The starting design is a 74-residue minibinder that has no confidently predicted position on its target, the surface-adhesin protein E-like domain-containing protein from Limnobaculum. All structures and binding outcomes here are computed predictions, and none comes from an experiment.

Target: MKNKLIKLLVFSVALITAGCANDNFDEQELTFLNSDGERDIYLSKVNHTYNDNPVLSYFYYIQHYEEPKEVGGKEIGSSKSIFLFDCSIKNKFSLFPPVLYTTEYATGEPAYSLNLPGQWTIGETDDNLAGTLWKAACTEKYKELNPS

Starting binder: MEEEEFYSDNVLAKLLRIWFQFLKEVSQEAYEEALAIRRRYAEEGGDPTDAFEEIEAVVWNFLRDLLGPPPSNN

Co-folded model of the target and the binder:
């Protein structure tokens, strides 16, 4: 069951990486969320601060397509969105328009970019992905901002 | 609550330009749908924010039909 580590080591050697290989072969930076057989959905393992504002936190939301999609004459293999959360208000989020890539896991240069901010939404319920991620990113920050 | 600075005329114009260019490159049908929305609001009047939201929906519907829906929307 060490095939993942062996694959990572072979991958690093085969690519002849210029840097230190320790941090670069950690495939655990993405968390698999779901698959419907046509696409696999991933989330960045850690959340990030948006524009140095500690109230705003985001994950990368990545789709990988089993069959590339033809978009404008290009073969799109993946997309990446910023899934942004406002920790000052419960269940407030914004899913940015996706950036489209010809690679499998949103690497390299974008093919199409819609990377302007999306619209803010406040979820009606929290028993879904957006609610789960808001709680993961925001529970501690929300308590700091709204002490009882 | 009203993010007026977030949706100033400059920001709205920039977003619309990006989305129309995207649609023009990737789907003539979706591009024409967005143009029809813009024309309808120009001819009938109405709140520019509503036109923006309808055009945004065209972009998201195209992406959802092509790429699958995001699971974040209830």
């Amino acid at each position: 069951m060490k095939n993942k580590l062996i694959k990572l080591l072979v991958f690093s050697v085969a690519l002849i990486t210029a840097g230190c290989a320790n941090d670069n072969f950690d495939e655990q930076e993405l968390t698999f969320l779901n698959s419907d057989g046509e696409r696999d959905i991933y989330l960045s393992k850690v959340n990030h601060t948006y524009n140095d504002n500690p109230v705003l936190s985001y994950f990368y939301y990545i789709q990988h397509y089993e069959e590339p999609k033809e978009v404008g004459g290009k073969e799109i293999g993946s997309s990446k969105s910023i899934f942004l959360f406002d920790c000052s208000i419960k269940n407030k989020f914004s899913l940015f328009p996706p950036v489209l890539y010809t690679t499998e896991y949103a690497t390299g240069e974008p093919a199409y970019s819609l990377n302007l901010p999306g619209q803010w939404t406040i979820g009606e319920t929290d028993d879904n992905l957006a609610g789960t991620l808001w709680k993961a990113a925001c529970t501690e920050k929300y308590k700091e901002l709204n002490p009882s | 609550m009203e993010e007026e600075e977030f949706y100033s005329d400059n920001v709205l114009a920039k977003l619309l330009r990006i989305w129309f260019q995207f649609l023009k490159e990737v789907s003539q049908e979706a591009y024409e749908e967005a143009l029809a929305i813009r024309r309808r609001y120009a001819e009938e009047g109405g709140d520019p924010t509503d036109a923006f939201e309808e055009i945004e929906a065209v972009v998201w519907n195209f992406l959802r039909d092509l790429l699958g829906p995001p699971p974040s929307n209830n």

The first candidate is Glu2Phe/Gly68Phe, two replacements in the binder's loops, where neither original residue has contacts that can be assigned. All told, this variant is predicted to bind more strongly, and it becomes the best design so far. Phe68 lies against target Leu95 and hydrogen-bonds through its backbone to target Arg39, while Phe2 finds no lasting partner. The ring at 68 probably supplies a hydrophobic anchor, although the two changes are not separated.

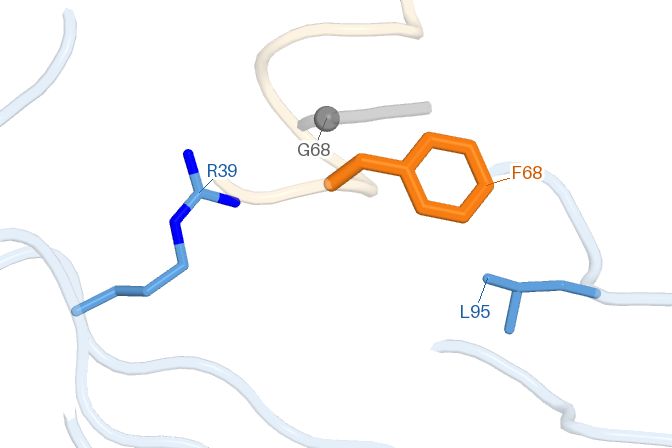
Gly68Phe near target Arg39 and Leu95, with the old residue in gray, the new in orange and target residues in blue. Only one of the repeated predictions is pictured each time, with dashes for its possible hydrogen bonds; the text counts only contacts that most of the models share.

Next comes Met1Asn/Trp19Ala. Met1 has no regular contact, while Trp19, in helix 1, rests on target Leu114 and Leu116. The pair improves predicted binding and is kept. Asn1 stays free and Ala19 only grazes target Leu116. Binder Leu66 gains target Val71, and binder Phe22 loses target Ser113. Perhaps tryptophan is too bulky here, but the contacts offer no clear explanation.

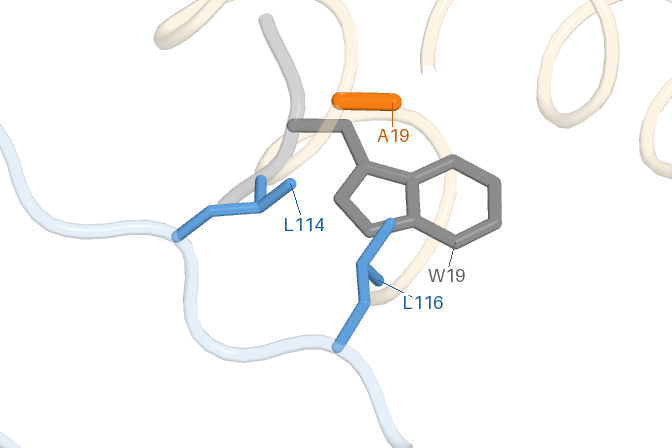
Trp19Ala beside target Leu114 and Leu116.

Glu56Ser/Asn73Thr replaces a helix 3 glutamate that hydrogen-bonds to target Gln119 and a loop residue with no stable partner. The bottom line is poorer predicted binding, so both are dropped. Neither new residue holds a contact, and the binder shifts, losing the backbone hydrogen bond from its Val26 to target Gly72. Either lost bond could contribute, as could the change at 73.

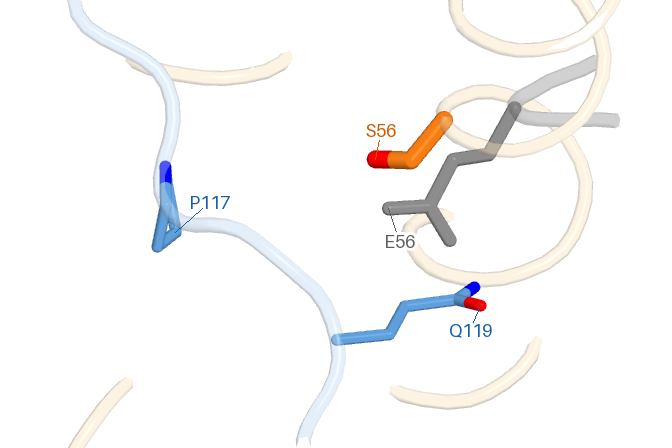
Glu56Ser with target Pro117 and Gln119.

Trp60Arg/Leu63Phe/Leu67Gly alters the end of helix 3 and the following loop. Trp60 sits on target Pro97, both leucines touch target Pro98, and the Leu67 backbone bonds to target Gln63. Overall, the model has this variant binding more strongly, and all three replacements carry forward. Phe63 spans target Pro97, Pro98 and Leu114, Gly67 makes backbone bonds to target Arg39 and Gln63, and Arg60 just brushes target Gln119. In the shifted pose, binder Phe22, Phe62 and Phe68 gain target Ser113, Leu100 and Ser81, respectively, while binder Asp65 and Leu66 give up backbone bonds. Aromatic rings stack well on prolines and glycine allows tight turns, so both may help, though no single change can be credited.

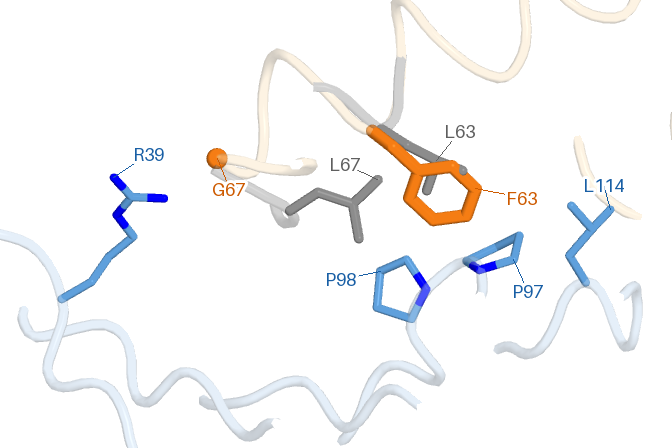
Leu67Gly and Leu63Phe among target Arg39, Pro97, Pro98 and Leu114.

In Glu3Gly/Val59Ala, the glutamate has no steady partner, and the helix 3 valine lightly touches target Leu114. The combination weakens modelled binding and is set aside. Gly3 is free and Ala59 still grazes that leucine, but the binder moves, breaking its Phe62 contact with target Leu100 and its Val26 bond to target Gly72.

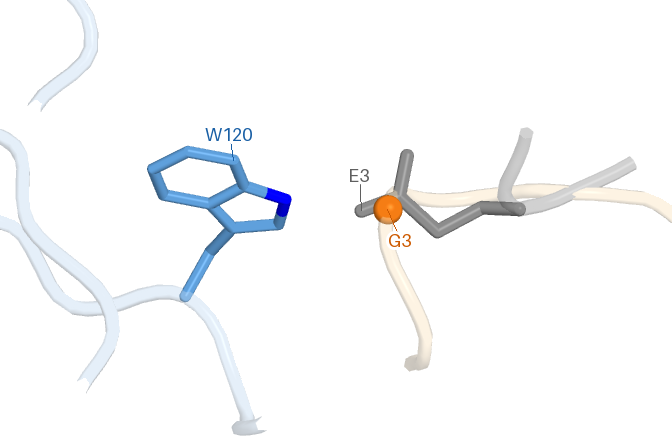
Glu3Gly with target Trp120.

Glu4Val/Val59Ala pairs the same helix replacement with a change at another uninvolved glutamate. The net result is again poorer predicted binding, and the best design so far stands. Val4 has no lasting contact, and binder Phe62 again leaves target Leu100. Since both candidates share Val59Ala, the valine probably helps seat helix 3 despite hardly touching the target.

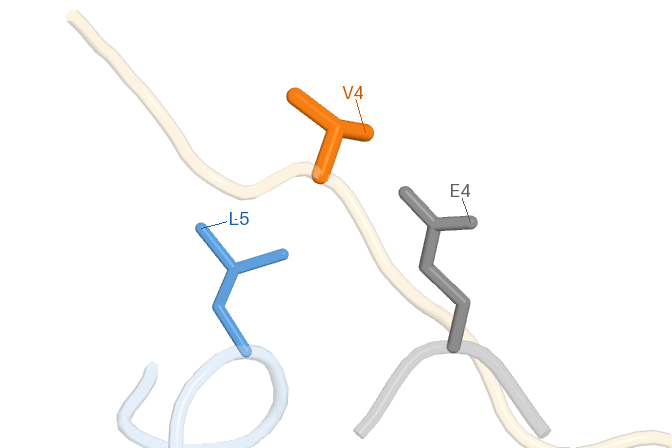
Glu4Val with target Leu5.

Lys24Arg/Ile55Val makes conservative replacements in helices 1 and 3, at positions with no consistent target contact. All told, the variant is expected to bind about as well as before, and it is not adopted. The pose moves, but neither new side chain engages the target, which fits the lack of effect.

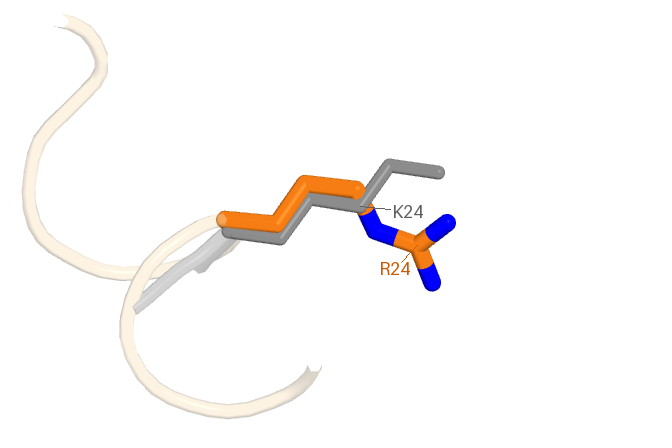
Lys24Arg, with no target residue close enough to show.

Phe68Tyr/Ser72His returns to the binder's C-terminal loop. Phe68 by now nestles among target Tyr61, Gln63, Ser81, Leu95 and Pro98, while Ser72 has no partner. These replacements improve predicted binding and join the best design so far. Tyr68 keeps all those neighbors and adds a hydrogen bond to target Ser79. His72 skims target Asn128, and a shift restores the binder's Leu66 backbone bond to target Arg39. Tyrosine plausibly suits this partly polar pocket by offering both a ring and a hydroxyl.

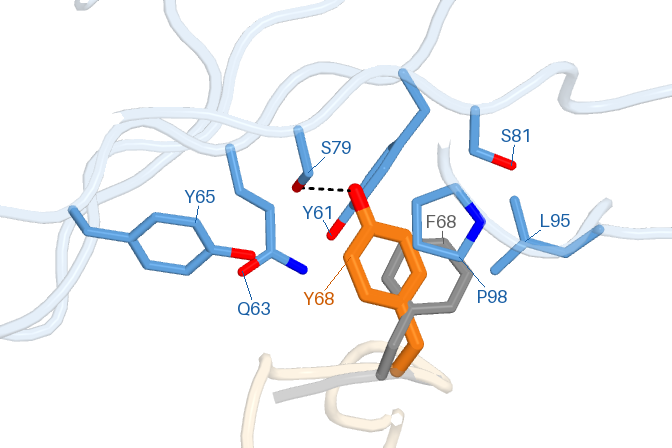
Phe68Tyr among target Tyr61, Gln63, Ser79, Ser81, Leu95 and Pro98.

Glu56Asp/Phe62Met shortens the side chain bonded to target Gln119 and replaces the ring lying on target Val71 and Leu100. The upshot is much poorer predicted binding, and the pair is discarded. Asp56 keeps the hydrogen bond, but Met62 holds no contact. Helix 1 also shifts, losing its links to target Ser113 and Gly72. The likelier cause is that flexible methionine cannot stand in for the flat ring.

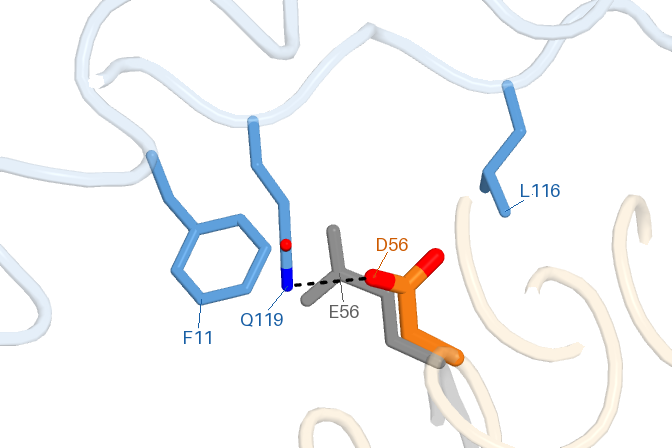
Glu56Asp near target Phe11, Leu116 and Gln119.

With Phe22Tyr/Asp65Glu, the original helix 1 ring covers target Ser113 and Leu114, and the aspartate only fringes target Arg39 and Lys69. In the model, this variant binds essentially no differently, so it is not kept. Tyr22 preserves the packing and also reaches target Tyr112, while Glu65 remains marginal. Position 22 apparently accepts either ring.

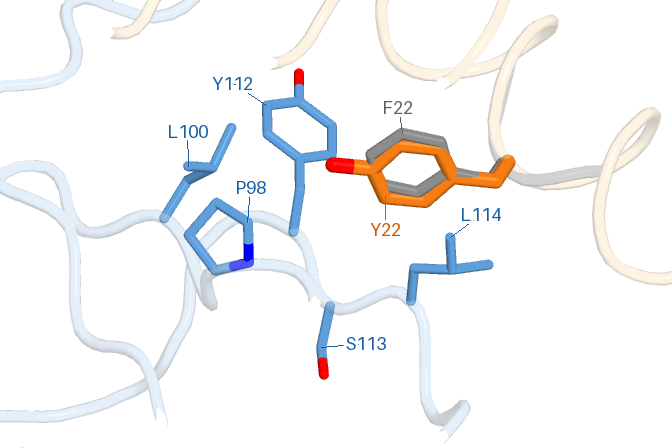
Phe22Tyr beside target Tyr112, Ser113 and Leu114.

Glu56Ser/Tyr68Phe changes the residues that hydrogen-bond to target Gln119 and Ser79. It weakens predicted binding and goes no further. Both bonds vanish, Phe68 no longer packs against target Gln63 or Ser79, and binder Leu66 loses its bond to target Arg39. That fits a useful role for the tyrosine hydroxyl, though position 56 could share responsibility.

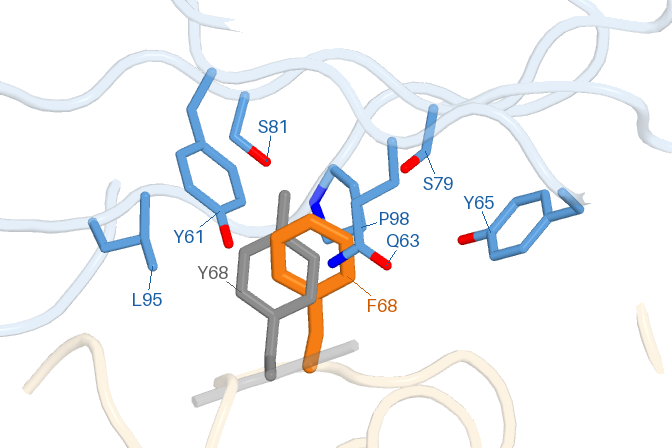
Tyr68Phe among target Tyr61, Gln63, Ser79, Ser81, Leu95 and Pro98.

Glu4Val/Asn10Glu/Glu56Ser combines two positions away from the interface with the glutamate bonded to target Gln119. The bottom line is that computed binding is about unchanged, and the best design so far stays. None of the new residues makes a stable contact. Unless the other replacements compensate, the Gln119 bond is dispensable, which cautions against blaming Glu56Ser alone for the earlier declines.

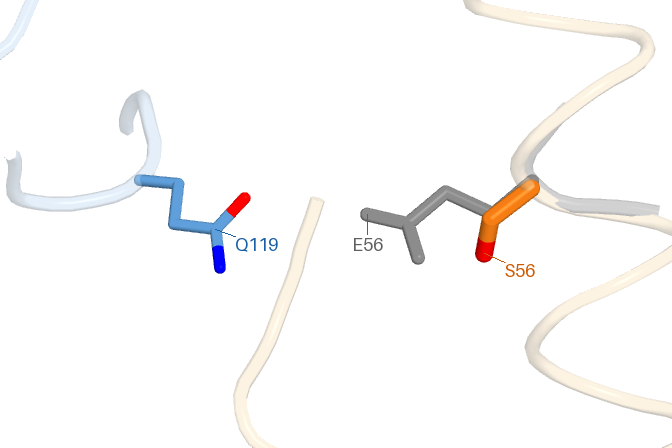
Glu56Ser beside target Gln119.

Leu15Ile/Phe22Ala changes two helix 1 residues, the first resting on target Leu116 and the second on target Ser113 and Leu114. Taken together, they give a variant predicted to bind far more weakly, and it is rejected. No reliable pose remains. Removing the ring probably strips away important packing, and isoleucine's branching near the backbone may also fit the helix less well.

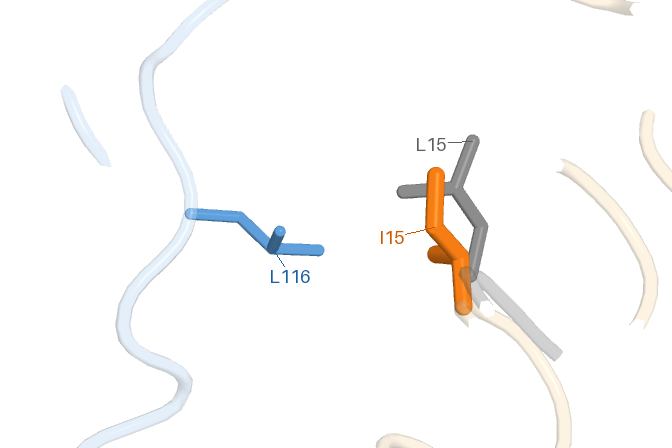
Leu15Ile beside target Leu116, overlaid on the earlier pose.

Val26Thr/Phe62Ala/Gly67Ala involves three interface residues. Val26 touches target Val71 and Tyr112 and pairs its backbone with target Gly72. Phe62 covers target Val71 and Leu100, and the Gly67 backbone bonds to target Gln63. The set sharply weakens predicted binding and is dropped. The model can no longer place the binder with confidence. Losing Phe62 is a suspect, given the methionine result, but added polarity at 26 or a stiffer loop could also matter.

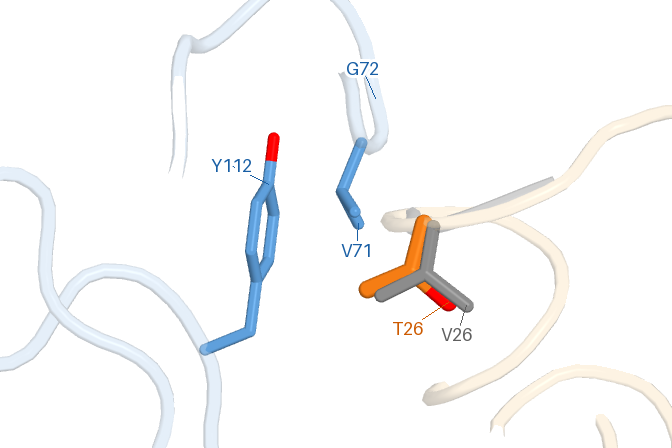
Val26Thr near target Val71, Gly72 and Tyr112, overlaid on the earlier pose.

In Phe22His/Glu25Met/Pro70Val, the original residues lie against target Ser113 and Leu114, target Tyr112, and target Tyr61 and Leu95, respectively. The result is far poorer predicted binding, and none of the replacements is retained. Again there is no trustworthy pose. Histidine is smaller and more polar than phenylalanine, and valine lacks proline's rigidity, but the effects cannot be untangled.

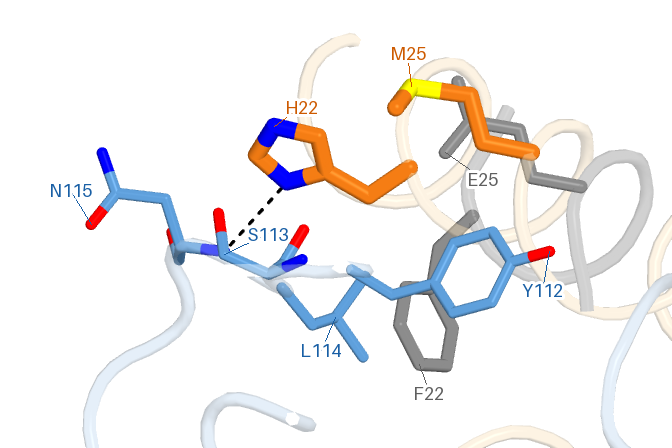
Phe22His and Glu25Met along target Tyr112, Ser113, Leu114 and Asn115.

Phe22Val/Pro69Phe replaces the ring on target Ser113 and Leu114 and a loop proline that grazes target Leu95. All told, this variant is expected to bind much more weakly, and it is not taken up. Val22 reaches only target Leu114, and Phe69 adds no real packing. As the pose shifts, binder Ile18, Phe62 and Leu66 lose target Leu116, Leu100 and Arg39, respectively. With alanine, histidine and valine all appearing in much weaker predictions, position 22 seems to need a large aromatic side chain, although each came with other changes.

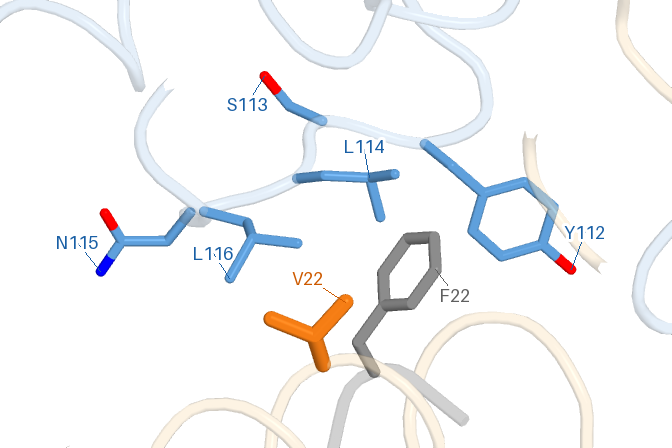
Phe22Val along target Tyr112, Ser113, Leu114, Asn115 and Leu116.

The best design overall is the one reached with Phe68Tyr/Ser72His. Relative to the start it carries Met1Asn/Glu2Phe/Trp19Ala/Trp60Arg/Leu63Phe/Leu67Gly/Phe68Tyr/Ser72His, with the phenylalanine at 68 itself having replaced the original glycine. It has a confidently modelled interface and far better predicted binding.

Final binder: NFEEEFYSDNVLAKLLRIAFQFLKEVSQEAYEEALAIRRRYAEEGGDPTDAFEEIEAVVRNFFRDLGYPPPHNN

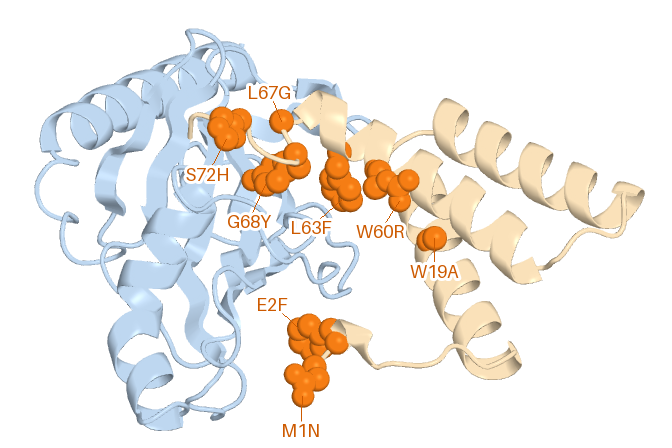
The final complex, with the target in pale blue, the binder in pale orange and side chains that differ from the start as orange spheres.

For this target, the predictions favor a largely hydrophobic face built around four binder rings. These are phenylalanine or tyrosine at 22 over target Ser113 and Leu114, Phe62 on target Val71 and Leu100, Phe63 across target Pro97, Pro98 and Leu114, and Tyr68 in the pocket where it can bond to target Ser79. Binder Leu15 and Ile18 cover target Leu116, while binder Val26, Leu66 and Gly67 add backbone hydrogen bonds to target Gly72, Arg39, Tyr65 and Gln63.

The predictions also lean toward keeping the binder's Val59 and its prolines at 69 and 70, and they accept a small residue at 19. The bond from position 56 looks less important, and conservative changes away from the interface appear to offer little. Above all, they argue against trading the rings at 22 and 62 for smaller or more flexible side chains.